# Mutating a nanobody against 6-carboxy-5,6,7,8-tetrahydropterin synthase

The target was bacterial 6-carboxy-5,6,7,8-tetrahydropterin synthase.

Target sequence: MYTVIKRIEVSASHRLHLSYQSKCENLHGHNWVITVYCRARELNEDGMVVDFTKIKTMVKDRLDHRDLNEVLPFNPTAENIARWVCDNVDCCYKVEVRESEGNVAVYEED

Starting nanobody, numbered sequentially: QVQLVESGGGLVQPGRSLRLSCAASGYIKSTATMAWYRQAPGKQRELVASIYSDGNAYYADSVKGRFTISRDNGKNTVYLQMNSLKPEDTAVYYCNVGLYDYWGQGTQVTVSS

A model of the two together, with the target as the first chain:
Amino acid sequence: MYTVIKRIEVSASHRLHLSYQSKCENLHGHNWVITVYCRARELNEDGMVVDFTKIKTMVKDRLDHRDLNEVLPFNPTAENIARWVCDNVDCCYKVEVRESEGNVAVYEED
Amino acid sequence: QVQLVESGGGLVQPGRSLRLSCAASGYIKSTATMAWYRQAPGKQRELVASIYSDGNAYYADSVKGRFTISRDNGKNTVYLQMNSLKPEDTAVYYCNVGLYDYWGQGTQVTVSS
Repeated sequence: MYTVIKRIEVSASHRLHLSYQSKCENLHGHNWVITVYCRARELNEDGMVVDFTKIKTMVKDRLDHRDLNEVLPFNPTAENIARWVCDNVDCCYKVEVRESEGNVAVYEED
Repeated sequence: QVQLVESGGGLVQPGRSLRLSCAASGYIKSTATMAWYRQAPGKQRELVASIYSDGNAYYADSVKGRFTISRDNGKNTVYLQMNSLKPEDTAVYYCNVGLYDYWGQGTQVTVSS
């Protein structure tokens, strides 16, 4: 089993819809760190699990320098971002989303 | 490369129904999210509905209770059942899959008397 890991930094703003009053309901920005874990039993014809540049491009083009509430089809919590990236990147089985220092959400298939 | 083909749009009277379809060709990860967006003239493209591969769905407030998103994972096809159509639903409707920044040509929906 081959595993590749890609760490991507994204600058984006968001606000959250919460059941209680919070500063998070106001638009604010983070430097997100998204770590994408991909695996395959067999390499492709180029000898890769997946192209690292393709992972970076797919995630950055959608999220970087964007208002996440405008581009994502859900309440943009770190947990929801982690699942969405994992669900939508080829060969991906795990994503870690760091919202800020010490605040990390992890989504993993199975 | 994934290609998206939207269909099912048309001209209808208010209160009527339409069903949109979008077939994706090429490889799609089995967990990929599918979604419908729409864009009216002079407005920004907006989310209408989205659906995860497990069938869990999300709707914009403006369409809740009137529209239903569904998908057929075996055919890589997403549907939008649009009931009780209103003139403000007039737009070009686009489907989207996963992280791809591809919007296709769309299908026109026009609701007028």

All structures and effects on binding were computed rather than measured.

## The binder's loops along the Arg83–Asn88 helix

The first design combined T31V and L99I. Binder Thr31 had hydrogen-bonded to the backbone of target Asp87, while Leu99 lay against target Met58, Arg62, Trp84 and Asn88. The pair was predicted to impair binding. No reliable pose emerged, but valine lacks threonine's hydroxyl, so a lost hydrogen bond was a plausible cause.

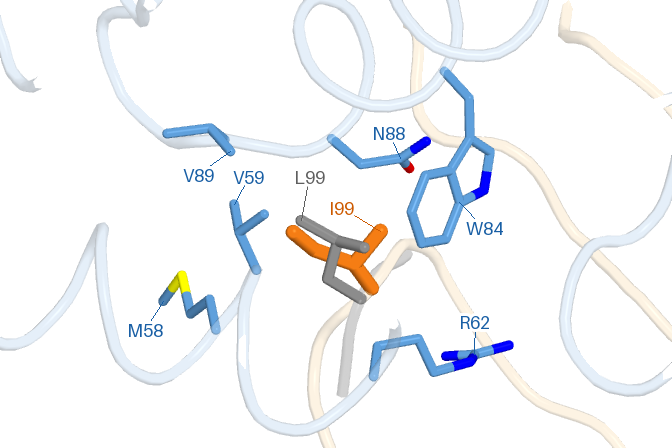
L99I (old side chain gray, new orange) beside target Met58, Arg62, Trp84 and Asn88 (blue). In every panel, a dashed line is a polar contact in that particular model; the text counts only contacts that most of the models share.

T33F and Y52D replaced a threonine hydrogen-bonded to target Asn88 and a tyrosine resting on target Arg83. This design was predicted to impair binding. Its placement was uncertain; losing either the small polar group or the aromatic surface could have been responsible.

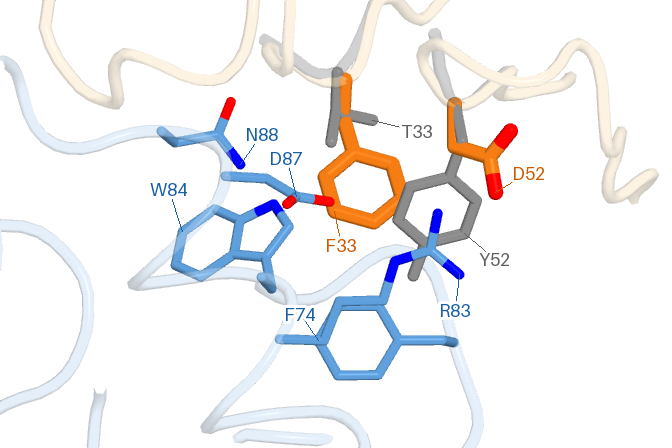
T33F and Y52D overlaid on the parent pose, near target Arg83 and Asn88.

Y58N was next paired with L99I. Binder Tyr58 had covered target Pro73 and Phe74, and Leu99 the patch around target Trp84. Predicted binding was essentially unchanged, and the parent sequence was kept. Asn58 retained both neighbors and hydrogen-bonded to the Pro73 backbone, while Ile99 traded target Arg62 for Val59 and Val89. This apparent tolerance of isoleucine cast suspicion on T31V in the first design.

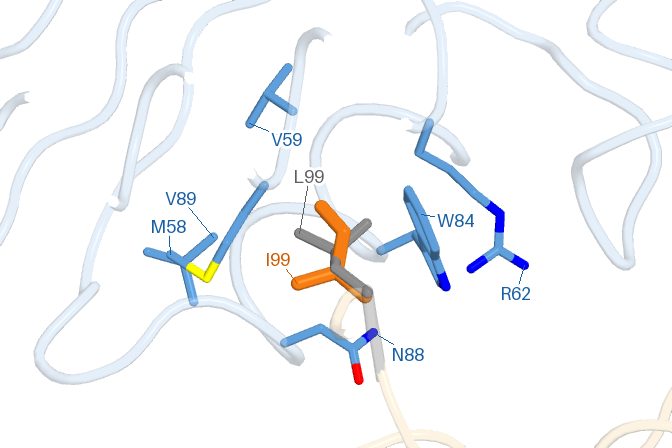
L99I among target Met58, Val59, Trp84 and Val89.

K29L and T31L altered CDR1. Binder Lys29 had hydrogen-bonded to the target backbone at Cys86, Val89 and Cys92 and formed a salt bridge with Glu109; Thr31 had bonded to target Asp87. The two leucines were predicted to impair binding. No dependable structure resulted, but hydrocarbon side chains could have supplied none of those polar bonds.

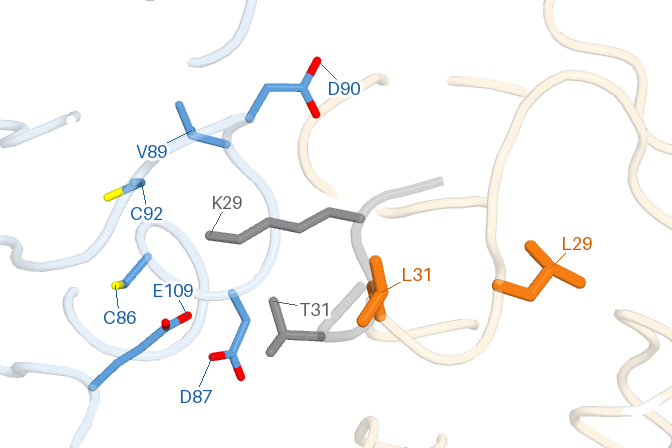
K29L and T31L overlaid on the parent pose, with target Cys86, Asp87, Cys92 and Glu109.

A32L and D54W changed an alanine joined backbone to backbone with target Asp87 and an aspartate salt-bridged to target Arg83. Impaired binding was predicted. The pose was unresolved, although tryptophan necessarily removed the charge pair, and leucine may have crowded the helix.

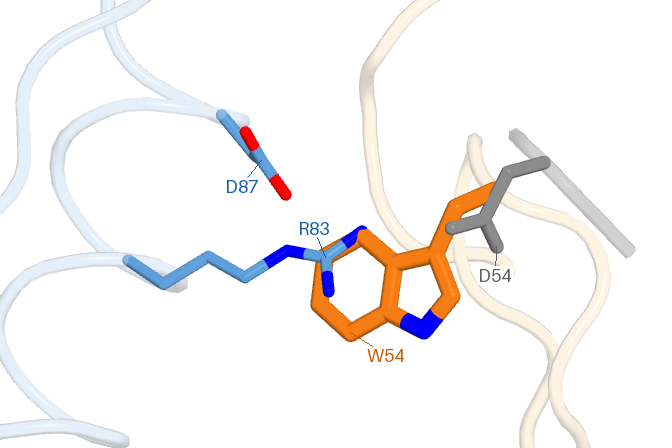
D54W overlaid on the parent pose, beside target Arg83 and Asp87.

Y27R and L99P followed. Binder Tyr27 had only grazed target Asp90, whereas Leu99 nestled against target Met58, Arg62, Trp84 and Asn88. These mutations were predicted to impair binding. The complex could not be modelled confidently; proline, which restricts the backbone, may have distorted CDR3.

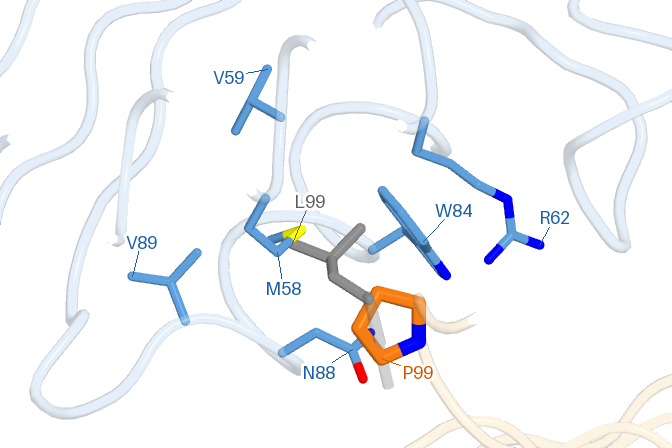
L99P near target Met58, Arg62, Trp84 and Asn88.

T31K and L99Q replaced the threonine bonded to target Asp87 and the leucine beside target Trp84. Together they were predicted to improve binding, and both entered the parent sequence. Lys31 lay against target Asp87 and Glu109, and the Gln99 backbone hydrogen-bonded to target Asn88. Binder Ser50 and Asp101 gained contacts with target Pro73 and Arg62, respectively. The binder may have settled differently, but neither mutation could be credited alone.

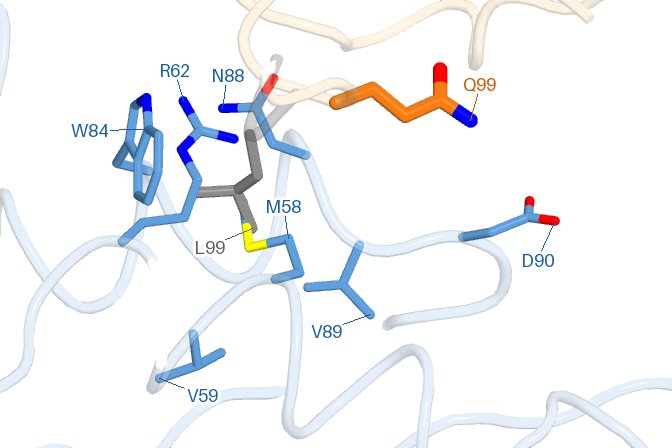
L99Q with target Arg62, Trp84 and Asn88.

## The Pro73–Phe74 loop and the surface around Trp84

A32Y and Y58T changed an alanine that now just brushed target Asp87 and Asn88, and the tyrosine covering target Pro73 and Phe74. The design was predicted to impair binding severely. No trustworthy pose was found. Tyrosine may have been too bulky at binder position 32, or threonine too short at 58.

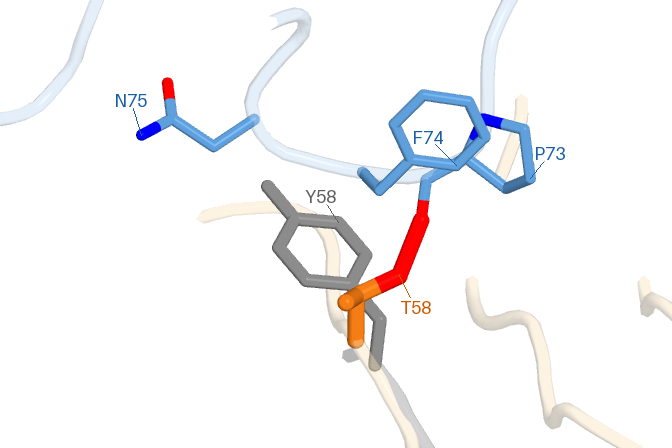
Y58T beside target Pro73, Phe74 and Asn75.

K31S and Q99F exchanged the lysine against target Asp87 and Glu109 and the glutamine whose backbone bonded to target Asn88. The prediction was impaired binding. With the pose uncertain, contacts offered no explanation, though a rigid ring may have fitted poorly where leucine, isoleucine and glutamine had been accommodated.

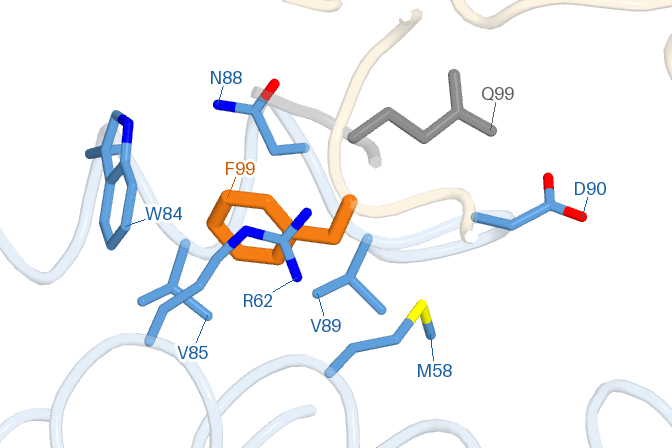
Q99F among target Met58, Arg62, Trp84 and Asn88.

S50F was made alone, at a serine that touched target Pro73 and hydrogen-bonded to its backbone. It was predicted to improve binding and was carried forward. Phe50 contacted target Pro73, Phe74 and Trp84, and binder Thr33 gained packing against target Asn88. Covering this cluster of nonpolar rings probably outweighed the lost hydrogen bond.

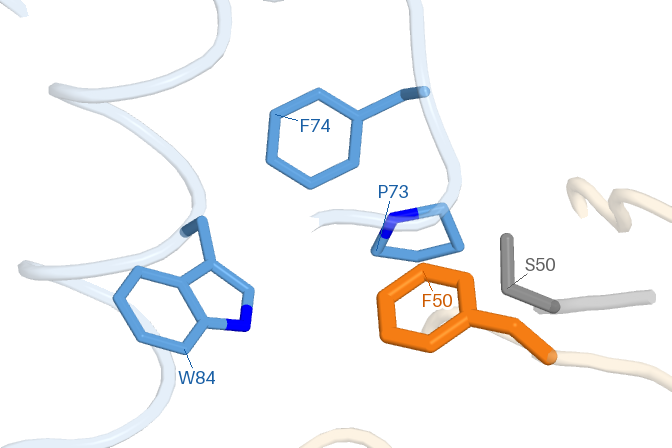
S50F with target Pro73, Phe74 and Trp84.

K31T and Y52W came next. Binder Lys31 had leaned on target Asp87 and Glu109, and Tyr52 on target Phe74 and Arg83. Predicted to improve binding, this design became the parent sequence. Thr31 recovered its hydrogen bond to the Asp87 backbone, and Trp52 kept the tyrosine's partners while reaching target Trp84, although binder Lys29 lost its packing against Asp87. The restored hydroxyl, the broader ring or both may have helped.

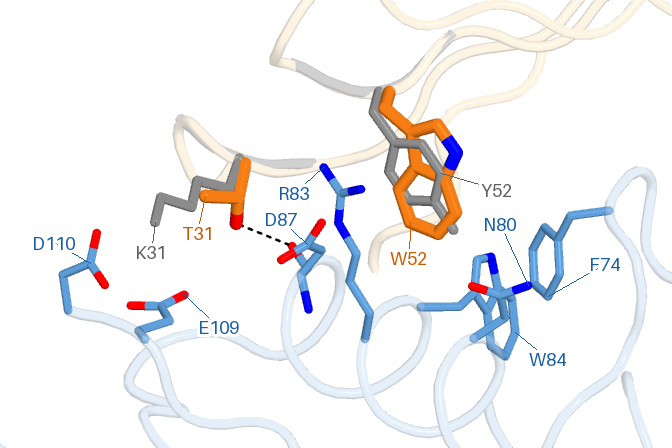
Y52W and K31T near target Phe74, Arg83, Trp84 and Asp87.

W52Q and Y58L replaced the tryptophan spanning target Phe74, Arg83 and Trp84 and the tyrosine on target Pro73. Predicted binding stayed about level, and neither mutation was kept. Gln52 only skimmed target Arg83 and Asp87, while Leu58 met Phe74. The contacts did not explain why losing so much packing cost so little.

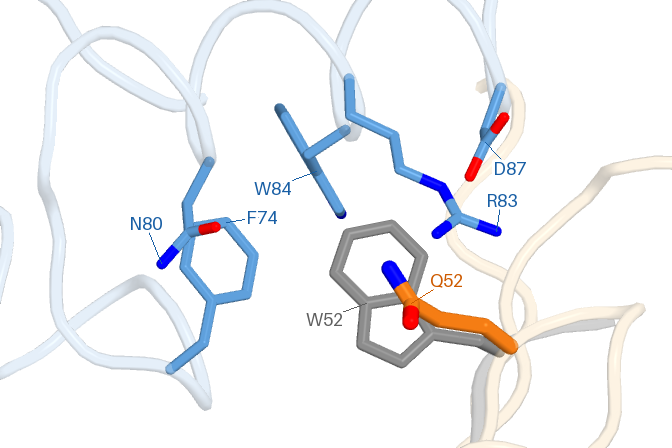
W52Q beside target Phe74, Arg83, Trp84 and Asp87.

Y58N was then combined with N96D. Binder Tyr58 had rested on target Pro73, and Asn96 had no consistent target partner. The combination was predicted to improve binding and was adopted. Asn58 hydrogen-bonded to the Pro73 backbone, while Asp96 made no lasting contact. Binder Thr33 gained packing with target Trp84, and binder Tyr100 left target Lys54. The new bond may have contributed, but it had brought no net gain alongside L99I, so an indirect effect of Asp96 remained possible.

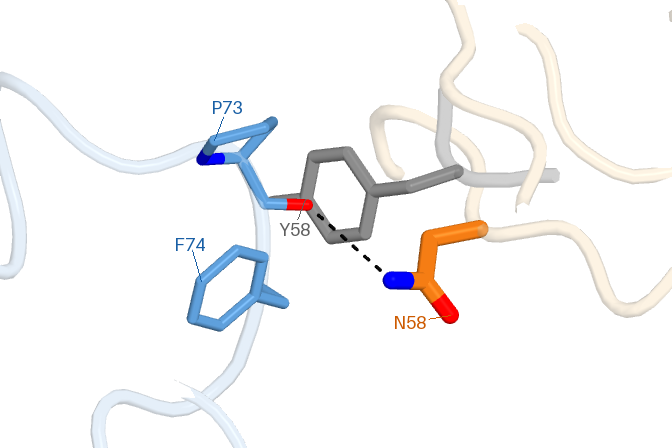
Y58N next to target Pro73 and Phe74.

## Target Arg62 and the Val89–Cys92 loop

D54E and Q99T altered the aspartate paired with target Arg83 and the glutamine whose backbone bonded to target Asn88. They were predicted to impair binding. Glu54 kept the salt bridge, and binder Asp96 gained one with target Arg62, but Thr99 lost the Asn88 bond and scarcely reached Arg62. Binder Tyr27 and Gly98 lost hydrogen bonds to target Asp90 and Arg62, and binder Thr33 left Trp84. Threonine, branched near the backbone, may have shifted CDR3.

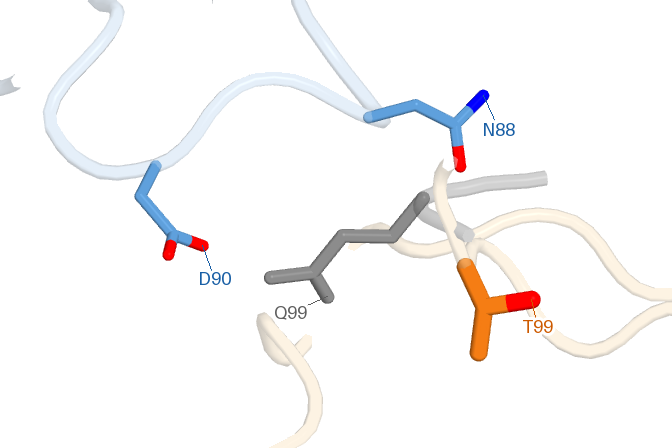
Q99T with target Asn88 and Asp90.

Y27F and D101H changed a tyrosine now hydrogen-bonded to target Asp90 and an aspartate lying against target Arg62. A large impairment of binding was predicted. Lacking the hydroxyl, Phe27 hardly met Asp90, which bonded to binder Tyr100 instead. His101 still touched Arg62, but binder Ala32 and Gly98 lost their backbone hydrogen bonds, and Thr33 its contact with target Trp84. Removing the hydroxyl, or the negative charge beside arginine, may have unsettled the wider interface.

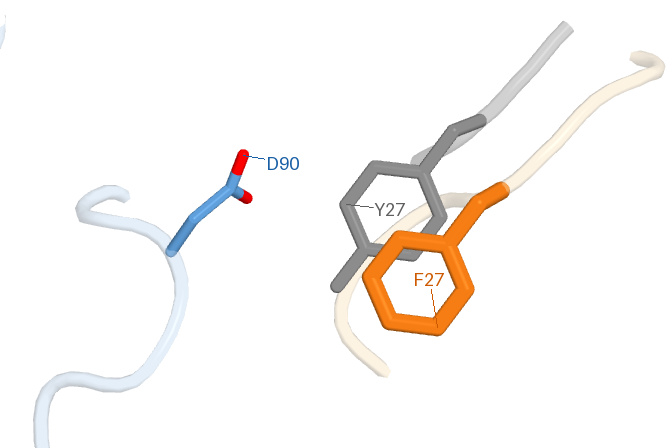
Y27F beside target Asp90.

K29R and Y100Q replaced the lysine bonded to the target backbone at Cys86, Val89 and Cys92, and a tyrosine whose backbone bonded to target Arg62. This design was predicted to impair binding. Arg29 preserved the lysine's bonds and added a salt bridge to target Glu109, but Gln100 only grazed Arg62, and binder Ala32 lost its bond to target Asp87. The backbone losses probably outweighed the added charge pair.

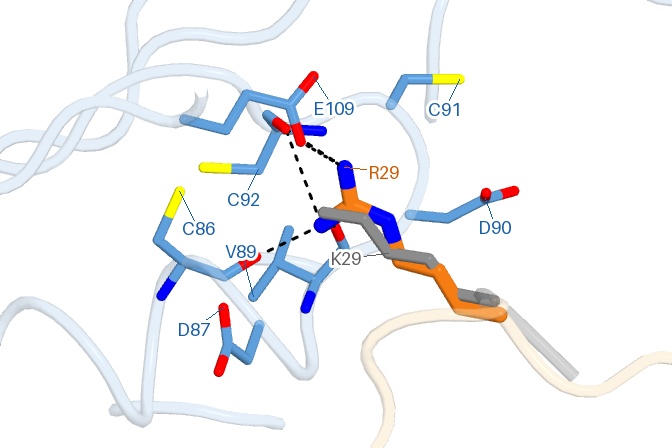
K29R among target Cys86, Val89, Cys92 and Glu109.

## The whole interface

The best design carried S50F, Y52W, Y58N, N96D and L99Q. Its interface was confidently modelled, and together these mutations were predicted to improve binding greatly over the start.

Final sequence: QVQLVESGGGLVQPGRSLRLSCAASGYIKSTATMAWYRQAPGKQRELVAFIWSDGNANYADSVKGRFTISRDNGKNTVYLQMNSLKPEDTAVYYCDVGQYDYWGQGTQVTVSS

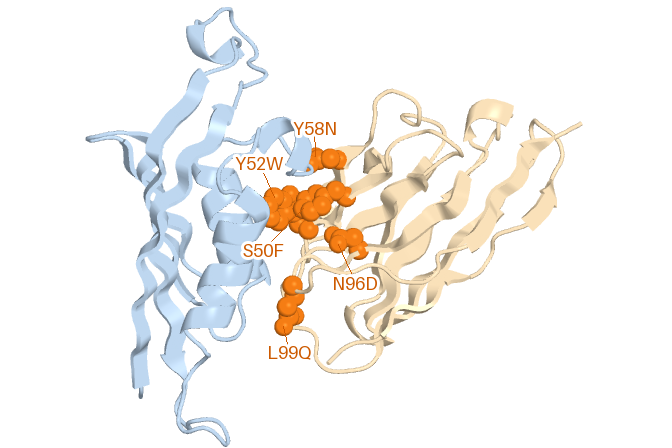
The final complex, with the target pale blue, the binder pale orange and side chains differing from the start as orange spheres.

The predictions favored aromatic cover for target Pro73, Phe74 and Trp84. Binder Phe50 had the clearest support; Trp52 extended that cover but appeared replaceable. Beside them, the favored design placed Asn58 against the target's Pro73 backbone and an acidic residue at 54 opposite target Arg83.

In CDR1, the predictions favored hydrogen-bonding side chains: Tyr27 for target Asp90, Lys29 for the target backbone around Val89, and Thr31 and Thr33 for target Asp87 and Asn88, with a small residue at 32. In CDR3, they favored Gly98, Gln99 and Tyr100, whose backbones bonded to target Arg62 and Asn88, with Asp101 beside Arg62.

The changes to avoid, judged only from paired mutations, were hydrophobic replacements of the polar CDR1 residues, bulk at binder position 32, and proline, phenylalanine or threonine at 99. Extra salt bridges did not improve predicted binding when backbone hydrogen bonds were lost along the way.